# Minibinder design against major sperm protein

Target, major sperm protein from Strongyloidea: MSSIPPGDINTQPNAKIVFNAPYDDKHTYHIKIINASGRRIGWAIKTTNMKRLGVDPACGVLDPKEATLMAVSCDTFEYGREDTNNDRITVEWCNTPEGAAKQFRREWFQGDGMVRRKNLPIEYNP

Starting design, an 87-residue helical minibinder: GSGGEPLSDSEALNLADDADDAAQEIYDKFEAGEISYEEADRLLEELINFAESISRRYSGSSRYISEFISALQNQLRVVRRYVRRLQ

Here is the predicted structure of the unmutated complex.
């Protein structure tokens, strides 16, 4: 991993995640995460609001050109009363170490390797 | 700016995103030979100082934002170490 940054990922949707009112019931959509690079990556998700936003799975490993579907959910909330202005998820990813098993390890993000990030803002339509 | 004014959640996040993007660009340009070691190291030092300012000025309570700023600070140090190794 020394000097090689991880290659690109693609997501579908690429730019943002959109939820639609009313927000009196749980909403769940799927996004596709694609390893567009030539090396195996470990990936993980962070969210701005862990009470309102859920993801499943929250982490994984993708071989080159492999894709996975991740459910993104929004629990009920009072639209217009709660601050949602900066809501987003962040996909973090890094190359896996040489010889590592295909099993996610949090330690990969705590070492000397580069970690890349892609932010997906969340829009809440009224 | 002044370096002392408090940053809101939105301001801190926008500035941290800018720094994260800049770090990636500096590394890519250095690796491609488009900027020198000296220029890359200088720019990374400026970004490290910038990220520290964001950390000091962030006045909110978002765990996500605090952790993102901390991750940025660590990543900048990692990138600078790699640039120095390649000199």

The site combines basic strand residues (target K46, R88 and R117) with loops around target P5, T48, N86 and D112 to M114. The binder meets it with helices 1 and 3. All structures and binding changes here are computed predictions, not measurements. Mutations always refer to the binder.

## 1. Mutant S10F, E31R, Y64F

For S10F, E31R and Y64F together, predicted binding is far lower, with no reliable pose. Binder Y64 in helix 3 lies against target K46, T47, T48 and R88 and hydrogen-bonds to R88 and T90. Phenylalanine keeps the ring but lacks the hydroxyl, a plausible cause, since binder S10 only grazes the target and E31 makes no lasting contact.

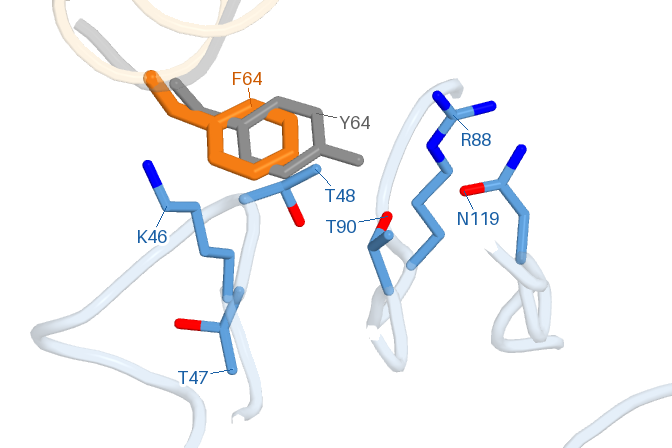
Y64F on the earlier pose near target K46, R88 and T90, with the old side chain gray, the new one orange and target residues blue. Here and below, any dashes link polar atoms that lie close in one sampled model; the text counts only contacts that most of the models share.

## 2. Mutant S10H, Y27M, Y82S

S10H, Y27M and Y82S seem to diminish predicted affinity sharply, leaving the pose uncertain. Binder Y27 rests on target P5, while binder Y82 covers target S2, S3 and M114 and hydrogen-bonds to the S2 backbone. Removing both rings probably strips packing from these loops.

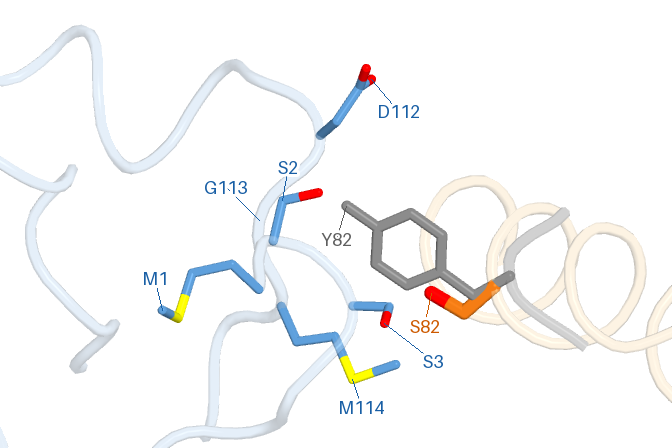
Y82S beside target S2, S3 and M114.

## 3. Mutant D17W, Y64D, L86N

Prediction places D17W, Y64D and L86N far below the best design so far, without a dependable pose. Binder D17 in helix 1 gives up a salt bridge to target R88 and a hydrogen bond to N119. Aspartate at binder position 64 suits the basic surroundings in charge but may be too small to replace the ring. Binder L86 has no regular contact to lose.

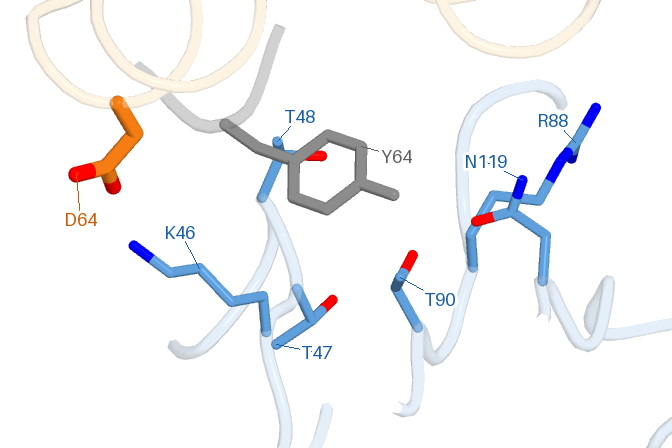
Y64D beside target K46, T48, R88 and T90.

## 4. Mutant D17W, F68Y, Q75T

The predicted effect of D17W, F68Y and Q75T on target engagement is roughly neutral. Binder W17 trades its polar contacts for packing against target R88, N119 and P121. Binder Y68 stays against target R117 and adds a hydrogen bond to N119. Binder T75 loses packing on target M114 but keeps the V115 backbone hydrogen bond and gains one to R117. Gains and losses apparently balance, and the mutations are not kept.

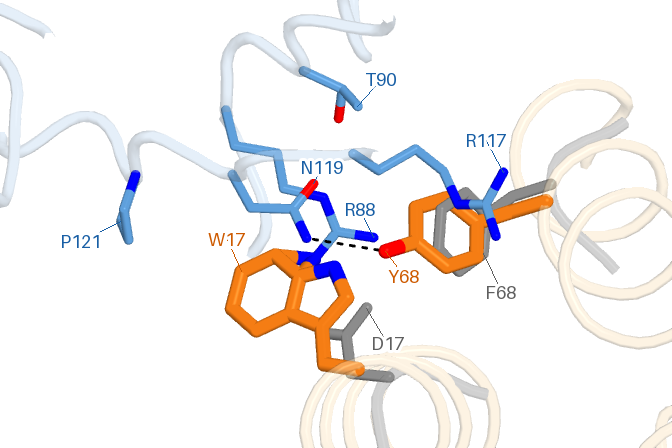
D17W and F68Y beside target R88, R117, N119 and P121.

## 5. Mutant L13F, Y64L, V79I

For L13F, Y64L and V79I, modelled binding is much lower and no pose is convincing. Binder L13 against target N86 and R88, and binder V79 against target M114, both grow and may crowd their partners. Leucine at binder position 64 cannot supply tyrosine's hydrogen bonds.

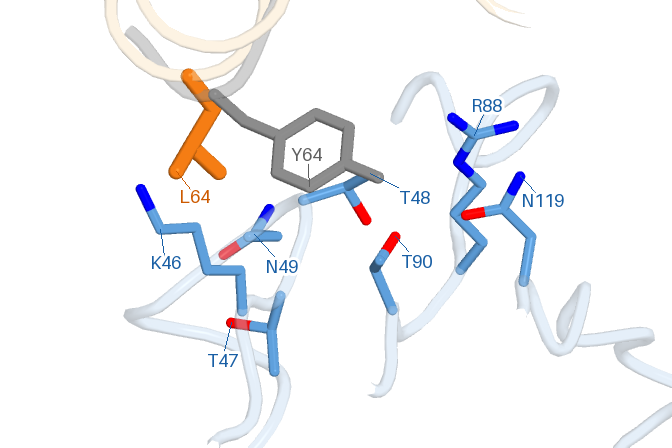
Y64L on the earlier pose near target K46, T48, R88 and T90.

## 6. Mutant L13F, Y27H, F68M

L13F, Y27H and F68M appear to cut predicted affinity heavily, and placement becomes unreliable. Binder Y64 is intact, so other positions matter too. Methionine removes the flat face that binder F68 offers target R117, histidine puts a smaller ring by target P5, and L13F again adds bulk. Their shares cannot be separated.

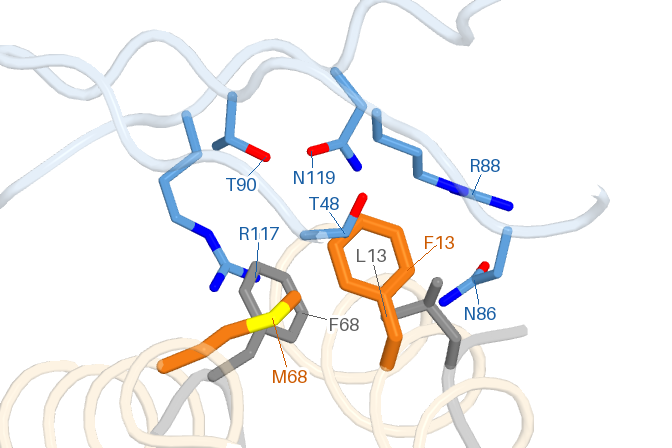
L13F and F68M beside target N86, R88 and R117.

## 7. Mutant L13R, E67A, F68L

Modelling puts L13R, E67A and F68L far below the best design so far, with no settled pose. Arginine brings positive charge close to target R88, alanine removes the salt bridge from binder E67 to target K46, and leucine replaces the ring against target R117. The charge changes probably suit this basic surface poorly.

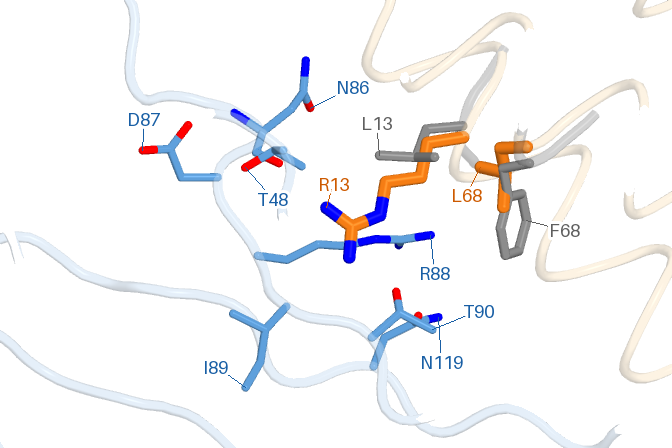
L13R and F68L on the earlier pose near target N86, R88 and N119.

## 8. Mutant D9Y, S10N, V78A

With D9Y, S10N and V78A, predicted engagement is reduced. All three positions start with only glancing contacts. Binder Y9 now brushes target T48, binder N10 hydrogen-bonds to target N86, and binder A78 touches target M114. Binder R81 also engages target D112 more closely. However, binder D17 loses its bond to target N119 and binder Y82 its packing on target S3. The contacts do not clearly explain the net decline.

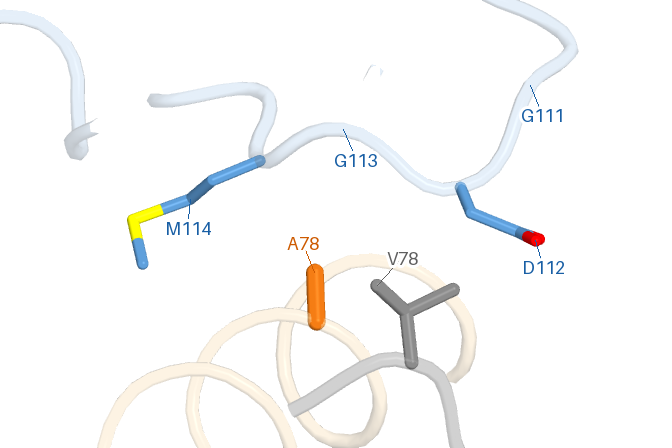
V78A beside target D112, G113 and M114.

## 9. Mutant Y64N, F68Y, V78Y

For Y64N, F68Y and V78Y, predicted binding is lower and the pose is in doubt. F68Y is tolerated in mutant 4, so suspicion falls on the others. Asparagine lacks the reach and surface of binder Y64, while tyrosine at binder position 78 may crowd target D112 and G113.

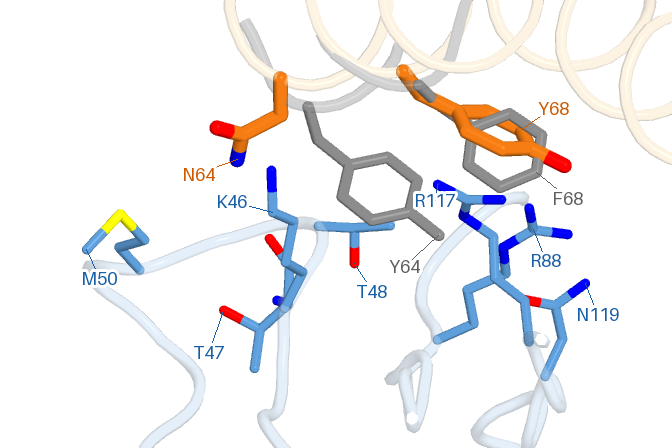
Y64N and F68Y on the earlier pose near target K46, R88 and R117.

## 10. Mutant L13E, D20F, Q24M

L13E, D20F and Q24M seem to weaken modelled affinity, again without a trustworthy pose. Glutamate could pair with target R88 but sacrifices leucine's nonpolar packing. Binder D20 and Q24, which just reach target R117 and R116 respectively, become hydrophobic. No single cause stands out.

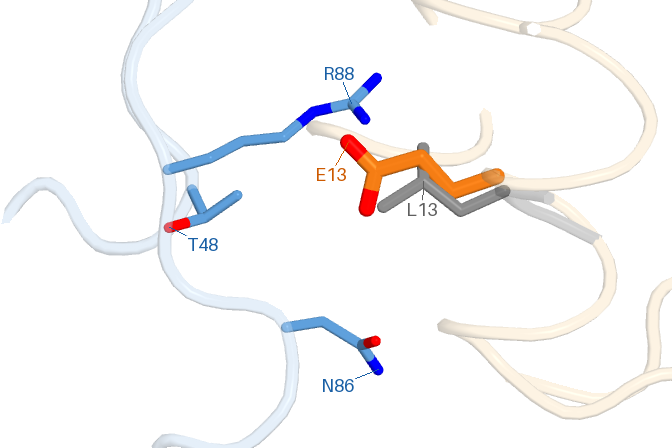
L13E on the earlier pose near target T48, N86 and R88.

## 11. Mutant E31Q, F68Y, Q75Y

Prediction ranks E31Q, F68Y and Q75Y far below the best design so far and yields no clear pose. Binder position 31 makes no lasting contact and F68Y can be tolerated, which points toward Q75Y. A large ring may not fit where binder Q75 meets target M114 and the V115 backbone.

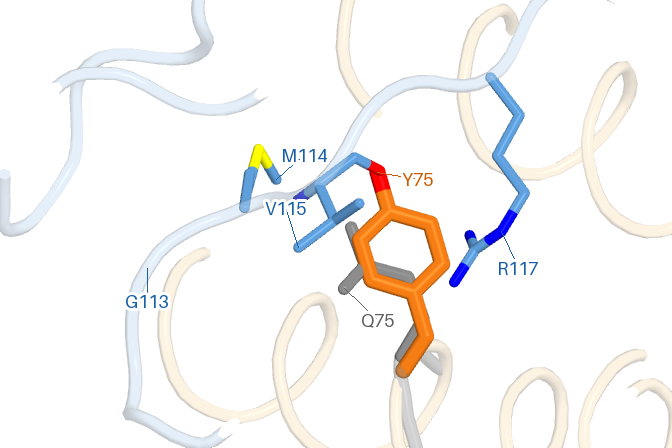
Q75Y on the earlier pose near target M114, V115 and R117.

## 12. Mutant D17L, A71Y, Q75I

The computed effect of D17L, A71Y and Q75I is a large drop in engagement, with no secure pose. Leucine cannot form the salt bridge to target R88, though tryptophan's tolerance in mutant 4 suggests it is dispensable. Tyrosine adds bulk where binder A71 skims target R117. Isoleucine, unlike glutamine or threonine, has no polar group for the target V115 backbone.

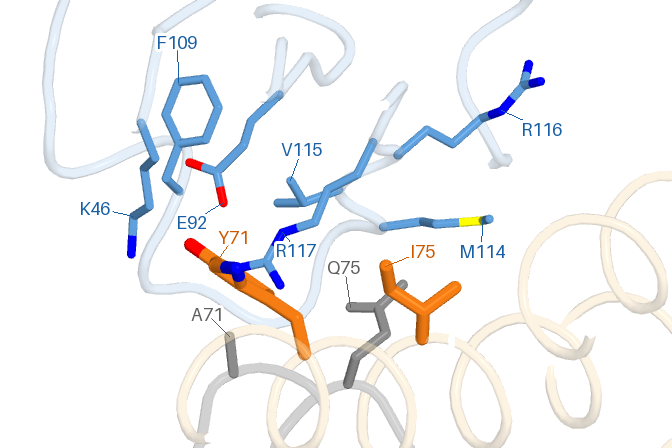
Q75I and A71Y beside target M114, V115 and R117.

## 13. Mutant L13F, Y27F, R81M

For L13F, Y27F and R81M, expected binding is far lower and the pose is unresolved. Methionine removes the salt bridge from binder R81 to target D112, while Y27F preserves a ring for target P5. The lost charge pair and the recurring L13F are both plausible causes.

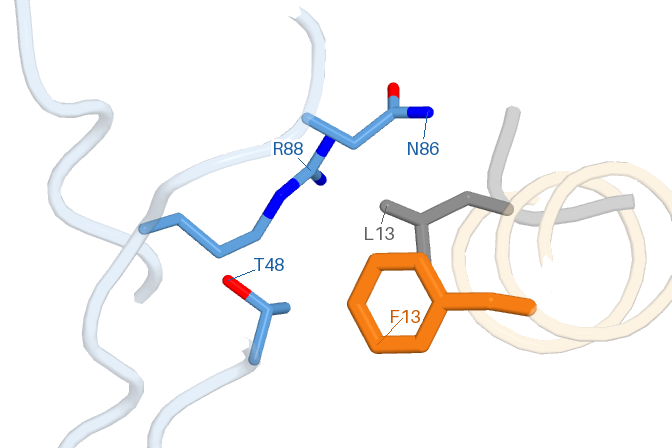
L13F beside target T48, N86 and R88.

## 14. Mutant N14Q, S66N, N74H

N14Q, S66N and N74H seem to enhance predicted affinity, and all three are carried forward. None of the original residues holds a steady contact, nor do binder Q14 and N66. Binder H74, in helix 3, hydrogen-bonds to the target G111 backbone. Binder Q75 also gains packing on target V115, while binder L13 loses it on target R88. The histidine may help by extending the interface along the loop, though its effect is not isolated.

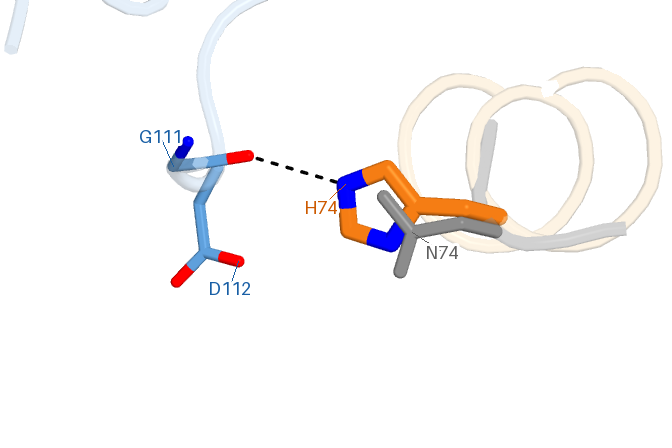
N74H beside target G111 and D112.

## 15. Mutant D20A, S55A, I65V

Modelling places D20A, S55A and I65V far above the best design so far, and all three are kept. Binder D20, which has a salt bridge to target R117 in the preceding design, becomes an alanine that packs against it. Binder positions 55 (helix 2) and 65 (helix 3) have no steady target contact before or after.

The pose shifts. Binder L13 and D17 now pack against target T48, and binder Q14 takes over from L13 at target N86. Binder Y64 loses its packing on target K46 and T47. In this pose, binder D17 and D21 both form salt bridges with target R117. The smaller residue at position 20 may let helix 1 settle differently, but the other two mutations could contribute through the fold.

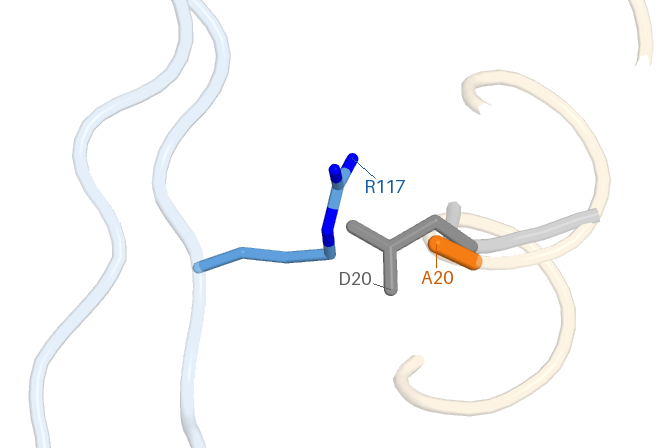
D20A beside target R117, with the old binder laid onto the new pose.

## 16. Mutant D17P, D21K, R85L

With D17P, D21K and R85L, predicted engagement falls steeply and no pose is credible. Binder D17 now ties together target T48, R88, T90 and R117, and proline both removes its charge and tends to disrupt helices. Lysine reverses the charge of binder D21, which pairs with target R117 and hydrogen-bonds to N119. Binder R85 only grazes target S3, so the helix 1 mutations are the likelier causes.

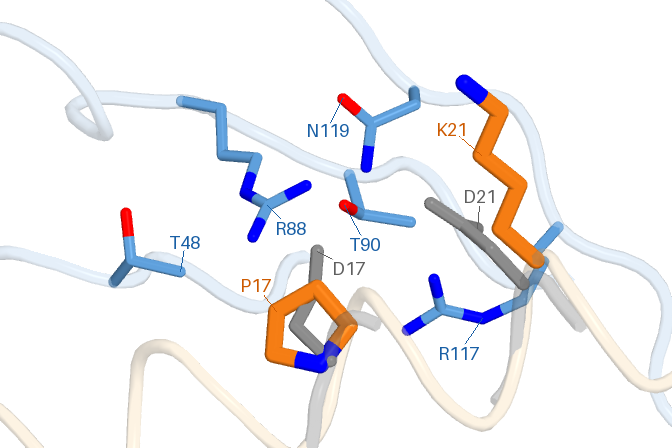
D17P and D21K on the earlier pose near target R88, R117 and N119.

## 17. Mutant L13F, D21Q, R85K

For L13F, D21Q and R85K, predicted binding is far lower. Binder Q21 hydrogen-bonds to target R117 but loses the salt bridge and the N119 bond. Binder F13 still rests on target T48, although binder D17 no longer does, and binder K85 loses touch with target S3. New contacts from binder Q75 to the target V115 backbone and binder Y82 to target I4 do not compensate. Both the missing charge and the bulkier ring may be responsible.

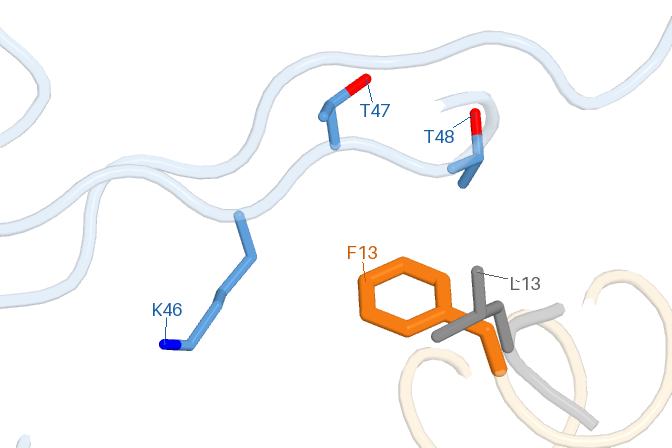
L13F beside target K46, T47 and T48.

## 18. Mutant L13N, D17E, Y82F

L13N, D17E and Y82F appear to reduce predicted affinity. Binder N13 leaves target T48. Binder E17 forms salt bridges with target K46, R88 and R117 but loses aspartate's packing and hydrogen bonds. Binder F82 keeps much of the ring packing but no longer bonds to the target S3 and M114 backbones. Elsewhere, binder D21 replaces D18 in pairing with target R88, and several polar contacts rearrange. Extra charge pairing apparently cannot replace close fit.

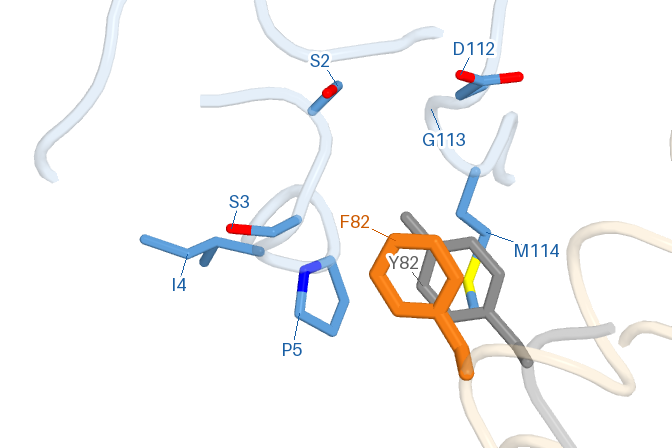
Y82F beside target S3, P5 and M114.

## What the predictions favor

The best design is mutant 15, carrying N14Q, D20A, S55A, I65V, S66N and N74H. It has a confidently modelled interface and is predicted to bind far better than the start.

Final sequence: GSGGEPLSDSEALQLADDAADAAQEIYDKFEAGEISYEEADRLLEELINFAESIARRYSGSSRYVNEFISALQHQLRVVRRYVRRLQ

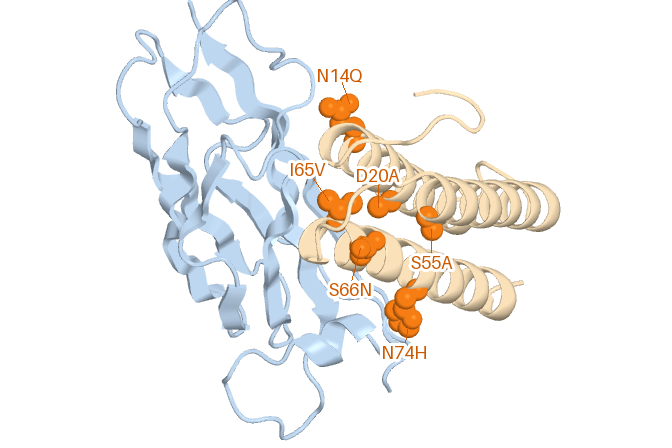
The final complex, with the target pale blue, the binder pale orange and side chains that differ from the start as orange spheres.

On helix 1, the predictions favor aspartates at binder positions 17, 18 and 21 facing target R88 and R117, with a small alanine at 20. Leucine at 13 covers target T48, glutamine at 14 meets target N86, and tyrosine at 27 rests on target M114.

On helix 3, they favor aromatic packing and hydrogen bonds to exposed backbone. Binder Y64 meets target T47 and M50, F68 meets target K46, H74 meets target Q110 and G111, and Y82 spans target S3, P5, G113 and M114. Binder Q75 sits against target V115, and binder R81 pairs with target D112.

Because mutations always come in threes, the cautions are inferences. Every mutant that replaces binder L13, Y27, Y64 or Y82 is predicted to bind less well. The predictions also argue against bulky or nonpolar residues at binder position 75, proline in helix 1, and added positive charge or lost acids opposite the target's arginines.